Antibody mutations at the surface of stage III sporulation protein D

The surface that our antibody covered was mostly helical, with exposed tyrosines and other nonpolar side chains lying beside a polar, lysine-rich edge. It belonged to stage III sporulation protein D from the Terrabacteria group, and the sequence used may represent just one domain. All the structures and binding effects described here came from computer prediction, and none from an experiment at the bench.

The target sequence: MRTSIVNRVLNEAYYIITTHKTIRQIAKVFNVSKSTVHKDLHERLLEIDKNLYMEVDKILKHHIEVRHLRGGEATKKKYLKLK

The starting antibody Fv: VH: QVQLVQSGAEVKKPGSSVKVSCKASGGIFSSLTISWVRQAPGQGLEWMGWIIVRVGLTNYAQKFQGRVIITADESSNTAYMELNSLKSEDTAVYYCAKVHVYDDDDEKPSRDYFFDIWGQGTMVTVSS VL: DIVLTQTPLSLPVSLGDQASISCRSSQSLLDPSGVNQLHWYLQKPGQSPKLLIYKASNRFSGVPDRFSGSGSGTDFTLKISRVEAEDLGVYFCSQNLQFWLFTFGAGTKLELK

In silico complex, binder last:
Amino acid sequence: MRTSIVNRVLNEAYYIITTHKTIRQIAKVFNVSKSTVHKDLHERLLEIDKNLYMEVDKILKHHIEVRHLRGGEATKKKYLKLK
Amino acid sequence: QVQLVQSGAEVKKPGSSVKVSCKASGGIFSSLTISWVRQAPGQGLEWMGWIIVRVGLTNYAQKFQGRVIITADESSNTAYMELNSLKSEDTAVYYCAKVHVYDDDDEKPSRDYFFDIWGQGTMVTVSS
Amino acid sequence: DIVLTQTPLSLPVSLGDQASISCRSSQSLLDPSGVNQLHWYLQKPGQSPKLLIYKASNRFSGVPDRFSGSGSGTDFTLKISRVEAEDLGVYFCSQNLQFWLFTFGAGTKLELK
């Protein structure tokens, strides 16, 4: 794996660990596609550093879990404003 | 606002170790990233490493790898830097600093990695 | 490693002078989104360093507007339009293009003639 790819993957991992940003947001910061970020954090990171992968994986799983709560909260806020 | 207060000056003999503390107040300690930077007398700044408190993840400058241990204790809101096998060239002021790593803009996220708040410094003198 | 070269290393001035400090990087400091990851710190005598300018040109909170940063890629400049006594000290540039790797320039000492 090229050094430039290793550096990008590590920067993405540290960024998500410190900021909790989504794959879409990380793609904007690193100016790469969402599919590239997904491969970087799921496949490439596991090859580079298993401990970082596990921490990143926790965050990504949490994003999926919270996504439905955010949808529910947005709907609730809209309803309360109509009152 | 976060404030960082460090432990007092220390005098050490070559071959010993020093452990400098950095107590945070005025914020949420677990959300912090704390960096350590030293400055030998009359010299510039030298980055040593950092810790992401929430997960205990550390990274060290290559020069210090194997000699430096950075830790955090959430129960006391305190980060620590331990430097082992001290030599006279380790005589320096040691600073802890908060790394600014967060923005609130979900639509235009950015990298905000700079040292926005510094501790007062801890003088460590290594002499025979 | 990214090397930061500051010039001059010492800058003697009179109060009221304009001052200009250079920081040159061995590699471009533009991140993938086009932001320059170059920061300036001032260390006054007997004090810890303090952030002055972040991301090349943004003044940190409480920094007077006589301080300005400019430049892009590899060449950066810090300017002081009218030097005051409180501005004396050592100015450091710093880079963090990769979050896990920080480096500093050697410093520029702003001192009275």

Residues were numbered sequentially along each chain, without a standard antibody scheme. Antibody residues carry the label VH or VL.

In the starting model, CDR-H2 lay against target Y14, I17, T18 and L52, while CDR-L3 met target L10, N11, Y14 and T18. The long CDR-H3 reached across target Y15 and V29 and formed salt bridges with target K21 and K28. Each mutant was made from the parent sequence, meaning the best design up to that point, and was compared with it.

Mutant 1. VH N59S, in CDR-H2, was predicted to improve binding. The asparagine had only grazed target Y14, and the smaller serine did the same. The differences appeared elsewhere: VL Q98 gained a hydrogen bond to target N11, VH Y113 packed against target T18, and VL F99 shifted from target T18 to Y15, while VH R111 lost its packing with target F30. A shorter side chain may have let the loops settle differently, although the local contacts offered no explanation. This mutant became the parent sequence.

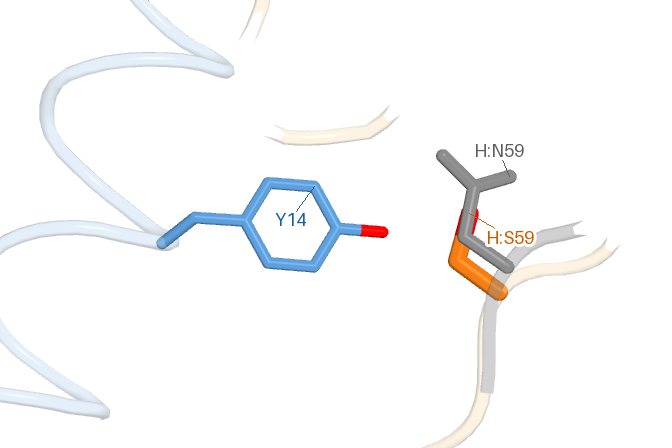
VH N59S beside target Y14, with the old side chain in gray, the new one in orange and target residues in blue. Here and below, any dashes link polar atoms that lie close in one sampled model; the discussion ignores those that don't recur across predictions.

Mutant 2. With VH I52N, also in CDR-H2, predicted binding was weaker. Isoleucine had rested against target I17 and T18, whereas asparagine kept only I17. Farther away, VH Y113 gained packing with target Y15, and VL Q98 lost its contacts with target N7 and N11. A polar amide was probably a poor substitute for a hydrocarbon shaped to fit this patch, so I52 stayed.

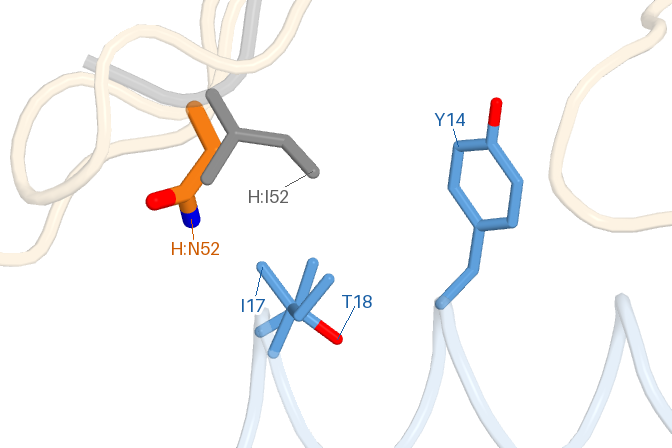
VH I52N with target Y14, I17 and T18.

Mutant 3. VL L97Y, in CDR-L3, gave a poorer predicted binder. The leucine had been at the fringe of target N11, and the tyrosine mutant made a backbone hydrogen bond to that residue. Next door, VL Q98 moved its hydrogen bond from target N11 to N7. The bulky ring may have rearranged the loop without adding useful packing of its own. The mutation was dropped.

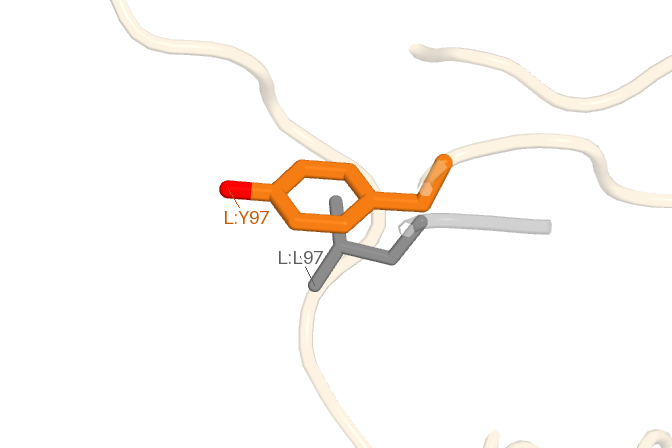
The site of VL L97Y, with no target residue close enough to be drawn.

Mutant 4. VH V101I, in CDR-H3, left predicted binding about the same. Both side chains are nonpolar and branched close to the backbone, and both packed against target T18, so the extra carbon found no new partner. VL Q98 lost its contacts with target N7 and N11 at no evident cost, which cautioned against blaming that loss for the earlier results. The parent sequence kept its valine.

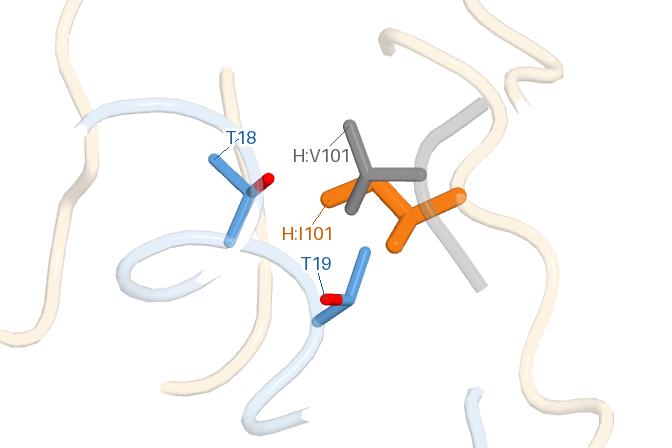
VH V101I near target T18 and T19, with the old binder laid onto the new pose.

Mutant 5. VL S33K, in CDR-L1, was expected to reduce affinity. Serine had sat lightly beside target K28, V29 and N31, and lysine packed against V29. VH W50 and VH Y113 also gained packing, but VL F99 lost target F30 and VL Q98 lost its bond to target N11. One plausible reason for the result was that a long, positive side chain had been placed near the target's own K28. Serine was retained.

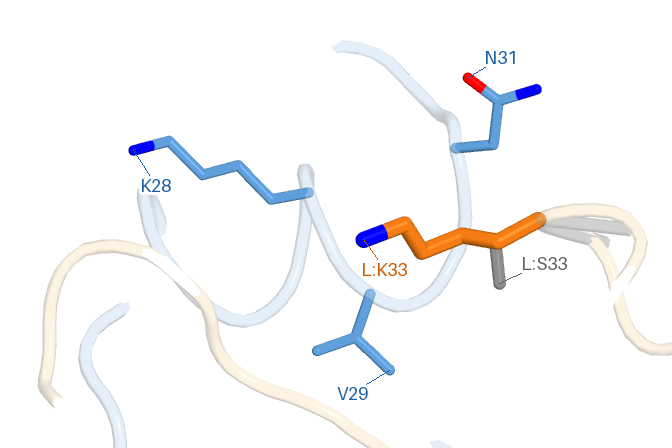
VL S33K with target K28, V29 and N31.

Mutant 6. The CDR-H2 mutation VH L57P was predicted to weaken binding. Leucine had spanned target Y14 and L52, but proline reached only L52, and VH Y113 also lost its packing against target T18. Proline folds back onto its own backbone and restricts the loop, so it probably could not cover this broad nonpolar patch as leucine had. The parent sequence was unchanged.

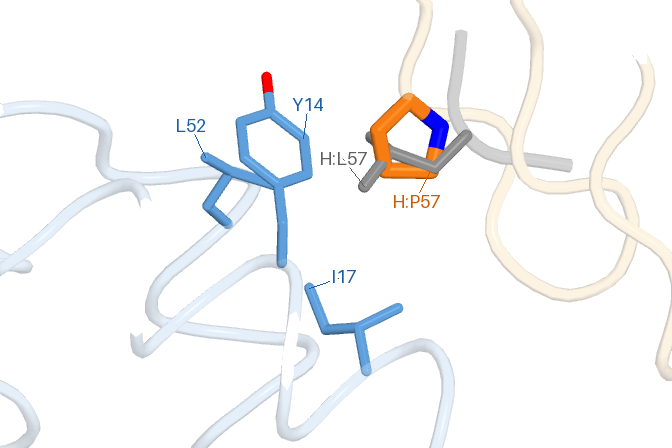
VH L57P with target Y14, I17 and L52.

Mutant 7. For VL F99Y, in CDR-L3, predicted binding was far weaker. Phenylalanine had nestled among target N11, Y14, Y15 and F30, with a backbone hydrogen bond to N11. The tyrosine mutant could not be placed on the target with confidence, so its contacts could not be read. The only chemical addition was a hydroxyl, which suggested that the site lacked either room or a partner for a polar tip. The mutant was discarded.

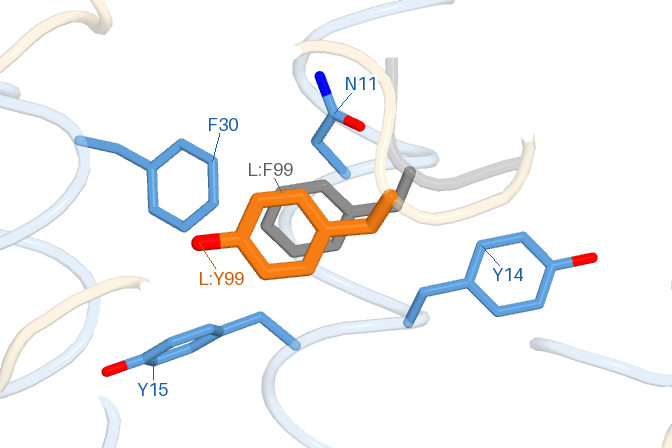
VL F99Y with target N11, Y14, Y15 and F30.

Mutant 8. VH R111Q, in CDR-H3, was predicted to impair binding. Arginine had packed against target V29 alone, and glutamine touched Y15, V29 and F30. At the same time, VL F99 gave up target Y15 and F30 for T18, and VL Q98 lost its bond to target N11. Glutamine may have gained its contacts at the expense of CDR-L3, or the positive charge may have mattered in some way the contacts did not show. Arginine remained.

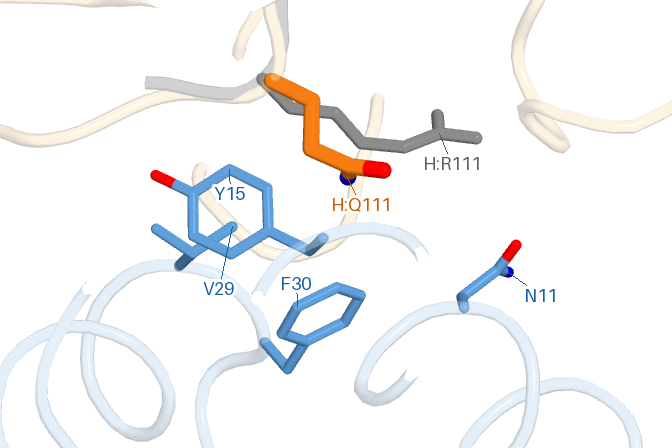
VH R111Q with target N11, Y15, V29 and F30.

Mutant 9. A poorer predicted binder resulted from VH D103W, in CDR-H3. The aspartate, which formed a salt bridge with target K21 in the starting model, only brushed it in the parent sequence. Tryptophan packed against target T19 and K81 instead, while VH P109 lost target Q25 and VL Q98 lost its bond to target N11. A small acid probably suited this positively charged edge better than a large ring did. The mutation was not kept.

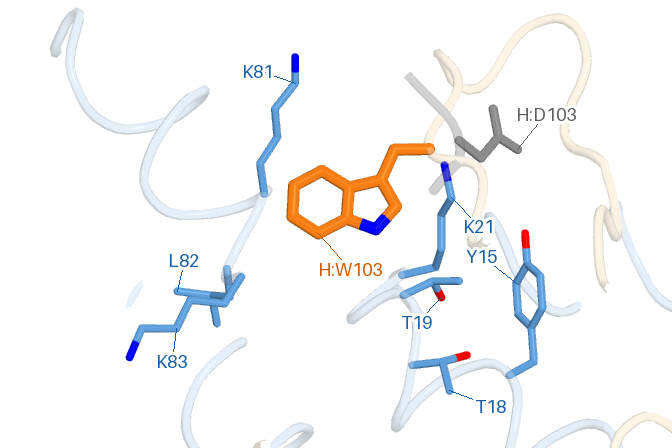
VH D103W with nearby target residues, including T19, K21 and K81.

Mutant 10. VL F99I, in CDR-L3, was expected to enhance affinity by a large margin. Isoleucine preserved the backbone hydrogen bond to target N11 and the packing against N11, Y14 and Y15, although it no longer reached F30. VH Y113 gained packing against target Y15. The contacts alone hardly accounted for so large an effect, but a compact, branched hydrocarbon may have fitted beside the target's tyrosines more easily than a rigid ring. This became the parent sequence, now carrying VH N59S and VL F99I.

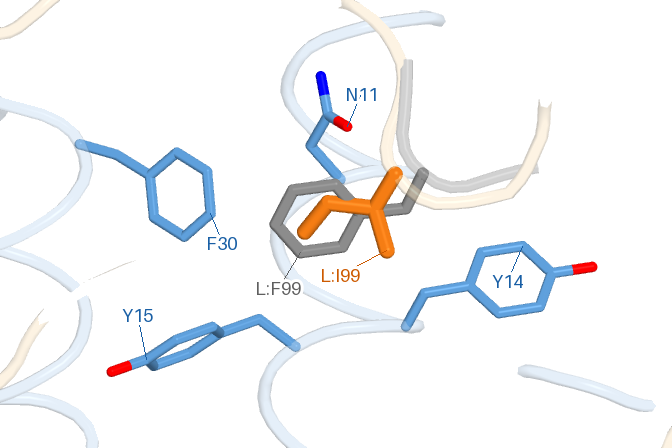
VL F99I with target N11, Y14, Y15 and F30.

Mutant 11. VH R111Y, in CDR-H3, made a much poorer predicted binder. In the new parent sequence, arginine made only glancing contact with target N11, Y15, V29 and F30. With tyrosine, no reliable arrangement of the complex emerged. Since glutamine had also fared worse, arginine's length, flexibility or charge seemed to contribute more than its light contacts implied, perhaps by supporting the loop. R111 was left in place.

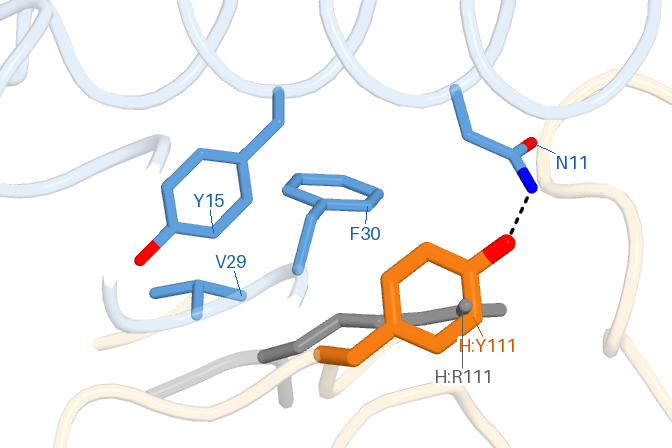
VH R111Y with target N11, Y15, V29 and F30.

Mutant 12. Predicted binding was much weaker with VL I99A, in CDR-L3. Alanine kept the backbone hydrogen bond to target N11 but lost all of isoleucine's packing against N11, Y14 and Y15. VH I52 also lost target Y14 and VL Q98 lost target N7 and N11, while VH R111 settled against target Y15 and V29. Taken together, the variants at VL 99 suggested a site that needed filling with a medium-sized nonpolar group: alanine was too small, and the aromatic rings fitted less well. Isoleucine stayed.

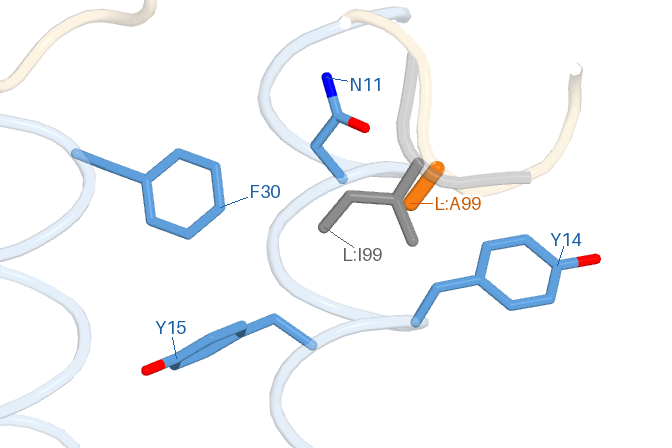
VL I99A with target N11, Y14, Y15 and F30.

Mutant 13. VH I28T, in CDR-H1, made no appreciable difference to predicted binding. Neither residue had any steady contact with the target, which probably explained why the change in polarity mattered so little. VH E107 gained a backbone hydrogen bond to target K28, without a clear benefit. The parent sequence stood.

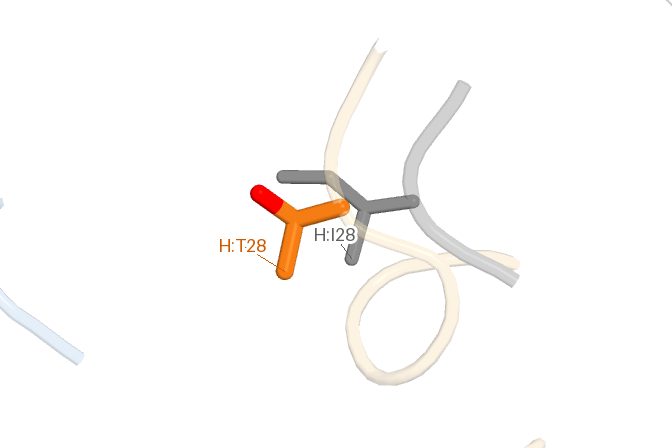
The site of VH I28T, with no target residue close enough to be drawn.

Mutant 14. VH I52L, in CDR-H2, was predicted to weaken binding greatly. In this parent sequence, isoleucine packed against target Y14, I17 and T18, and leucine kept only I17 and T18. VH L57 lost target Y14 as well, and VL P32 lost its backbone hydrogen bond to target N31, though VH R111 gained packing with target Y15 and V29. Leucine and isoleucine have the same atoms but branch at different places. With asparagine also having done worse, the inference was that this position depended on isoleucine's particular shape. I52 was kept.

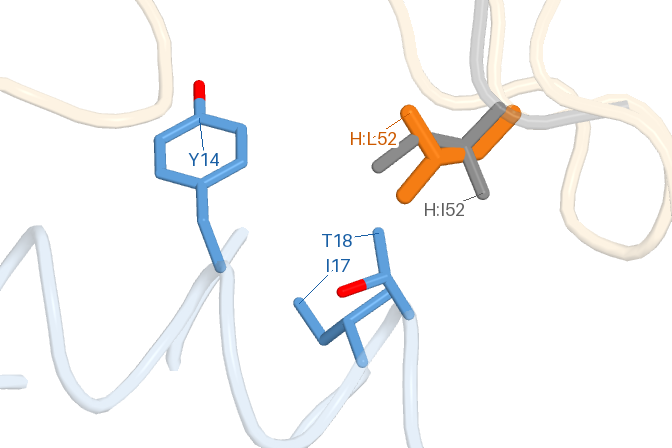
VH I52L with target Y14, I17 and T18.

Mutant 15. VH V101I, now tested alongside VL I99, again had essentially no effect on predicted binding. Isoleucine packed against target T18 just as valine had, and the loss of the hydrogen bond from VL Q98 to target N11 again carried no clear penalty. This CDR-H3 position appeared to accept either side chain, and valine was retained.

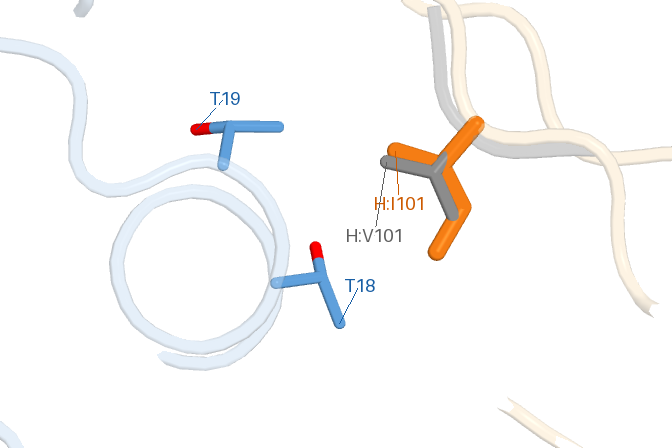
VH V101I near target T18 and T19.

The best design overall was mutant 10, combining VH N59S and VL F99I. Its predicted binding was far stronger than that of the starting antibody, although confidence in the modelled interface was only moderate.

Its sequence: VH: QVQLVQSGAEVKKPGSSVKVSCKASGGIFSSLTISWVRQAPGQGLEWMGWIIVRVGLTSYAQKFQGRVIITADESSNTAYMELNSLKSEDTAVYYCAKVHVYDDDDEKPSRDYFFDIWGQGTMVTVSS VL: DIVLTQTPLSLPVSLGDQASISCRSSQSLLDPSGVNQLHWYLQKPGQSPKLLIYKASNRFSGVPDRFSGSGSGTDFTLKISRVEAEDLGVYFCSQNLQIWLFTFGAGTKLELK

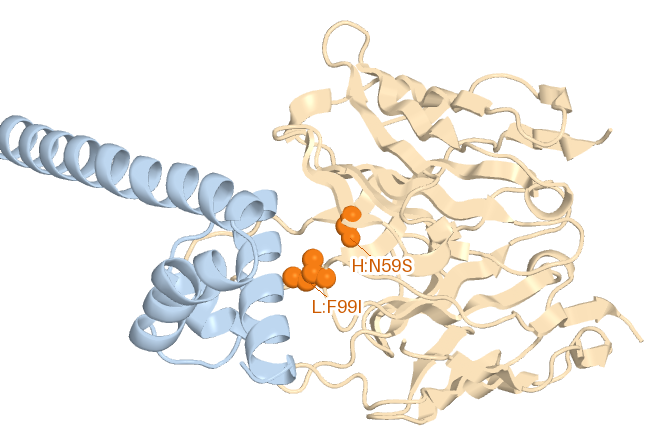
The whole final complex, with the target in pale blue, the antibody in pale orange and the side chains of VH S59 and VL I99 as orange spheres.

What the predictions favored on this target was closely fitted nonpolar packing around Y14, Y15, I17 and T18. That meant isoleucine at VL 99 against target N11, Y14 and Y15, isoleucine at VH 52 against target Y14, I17 and T18, and leucine at VH 57 extending to target L52. VH 101 accepted valine or isoleucine. The aromatic residues VH W50, VH Y113 and VL W100 completed this core in the model, although they were never varied.

Around the core, the predictions favored serine at VH 59 and VL 33, leucine at VL 97, arginine at VH 111 and aspartate at VH 103. The final model also placed acidic CDR-H3 residues along the target's polar edge, with VH D106 bonded to target Q25 and VH E107 paired with target K28. The changes to avoid were tyrosine or alanine at VL 99, asparagine or leucine at VH 52, proline at VH 57, glutamine or tyrosine at VH 111, lysine at VL 33, and large rings at VL 97 or VH 103. Several of those made new contacts and still weakened predicted binding, so side-chain fit appeared to matter more than simply touching more of the target.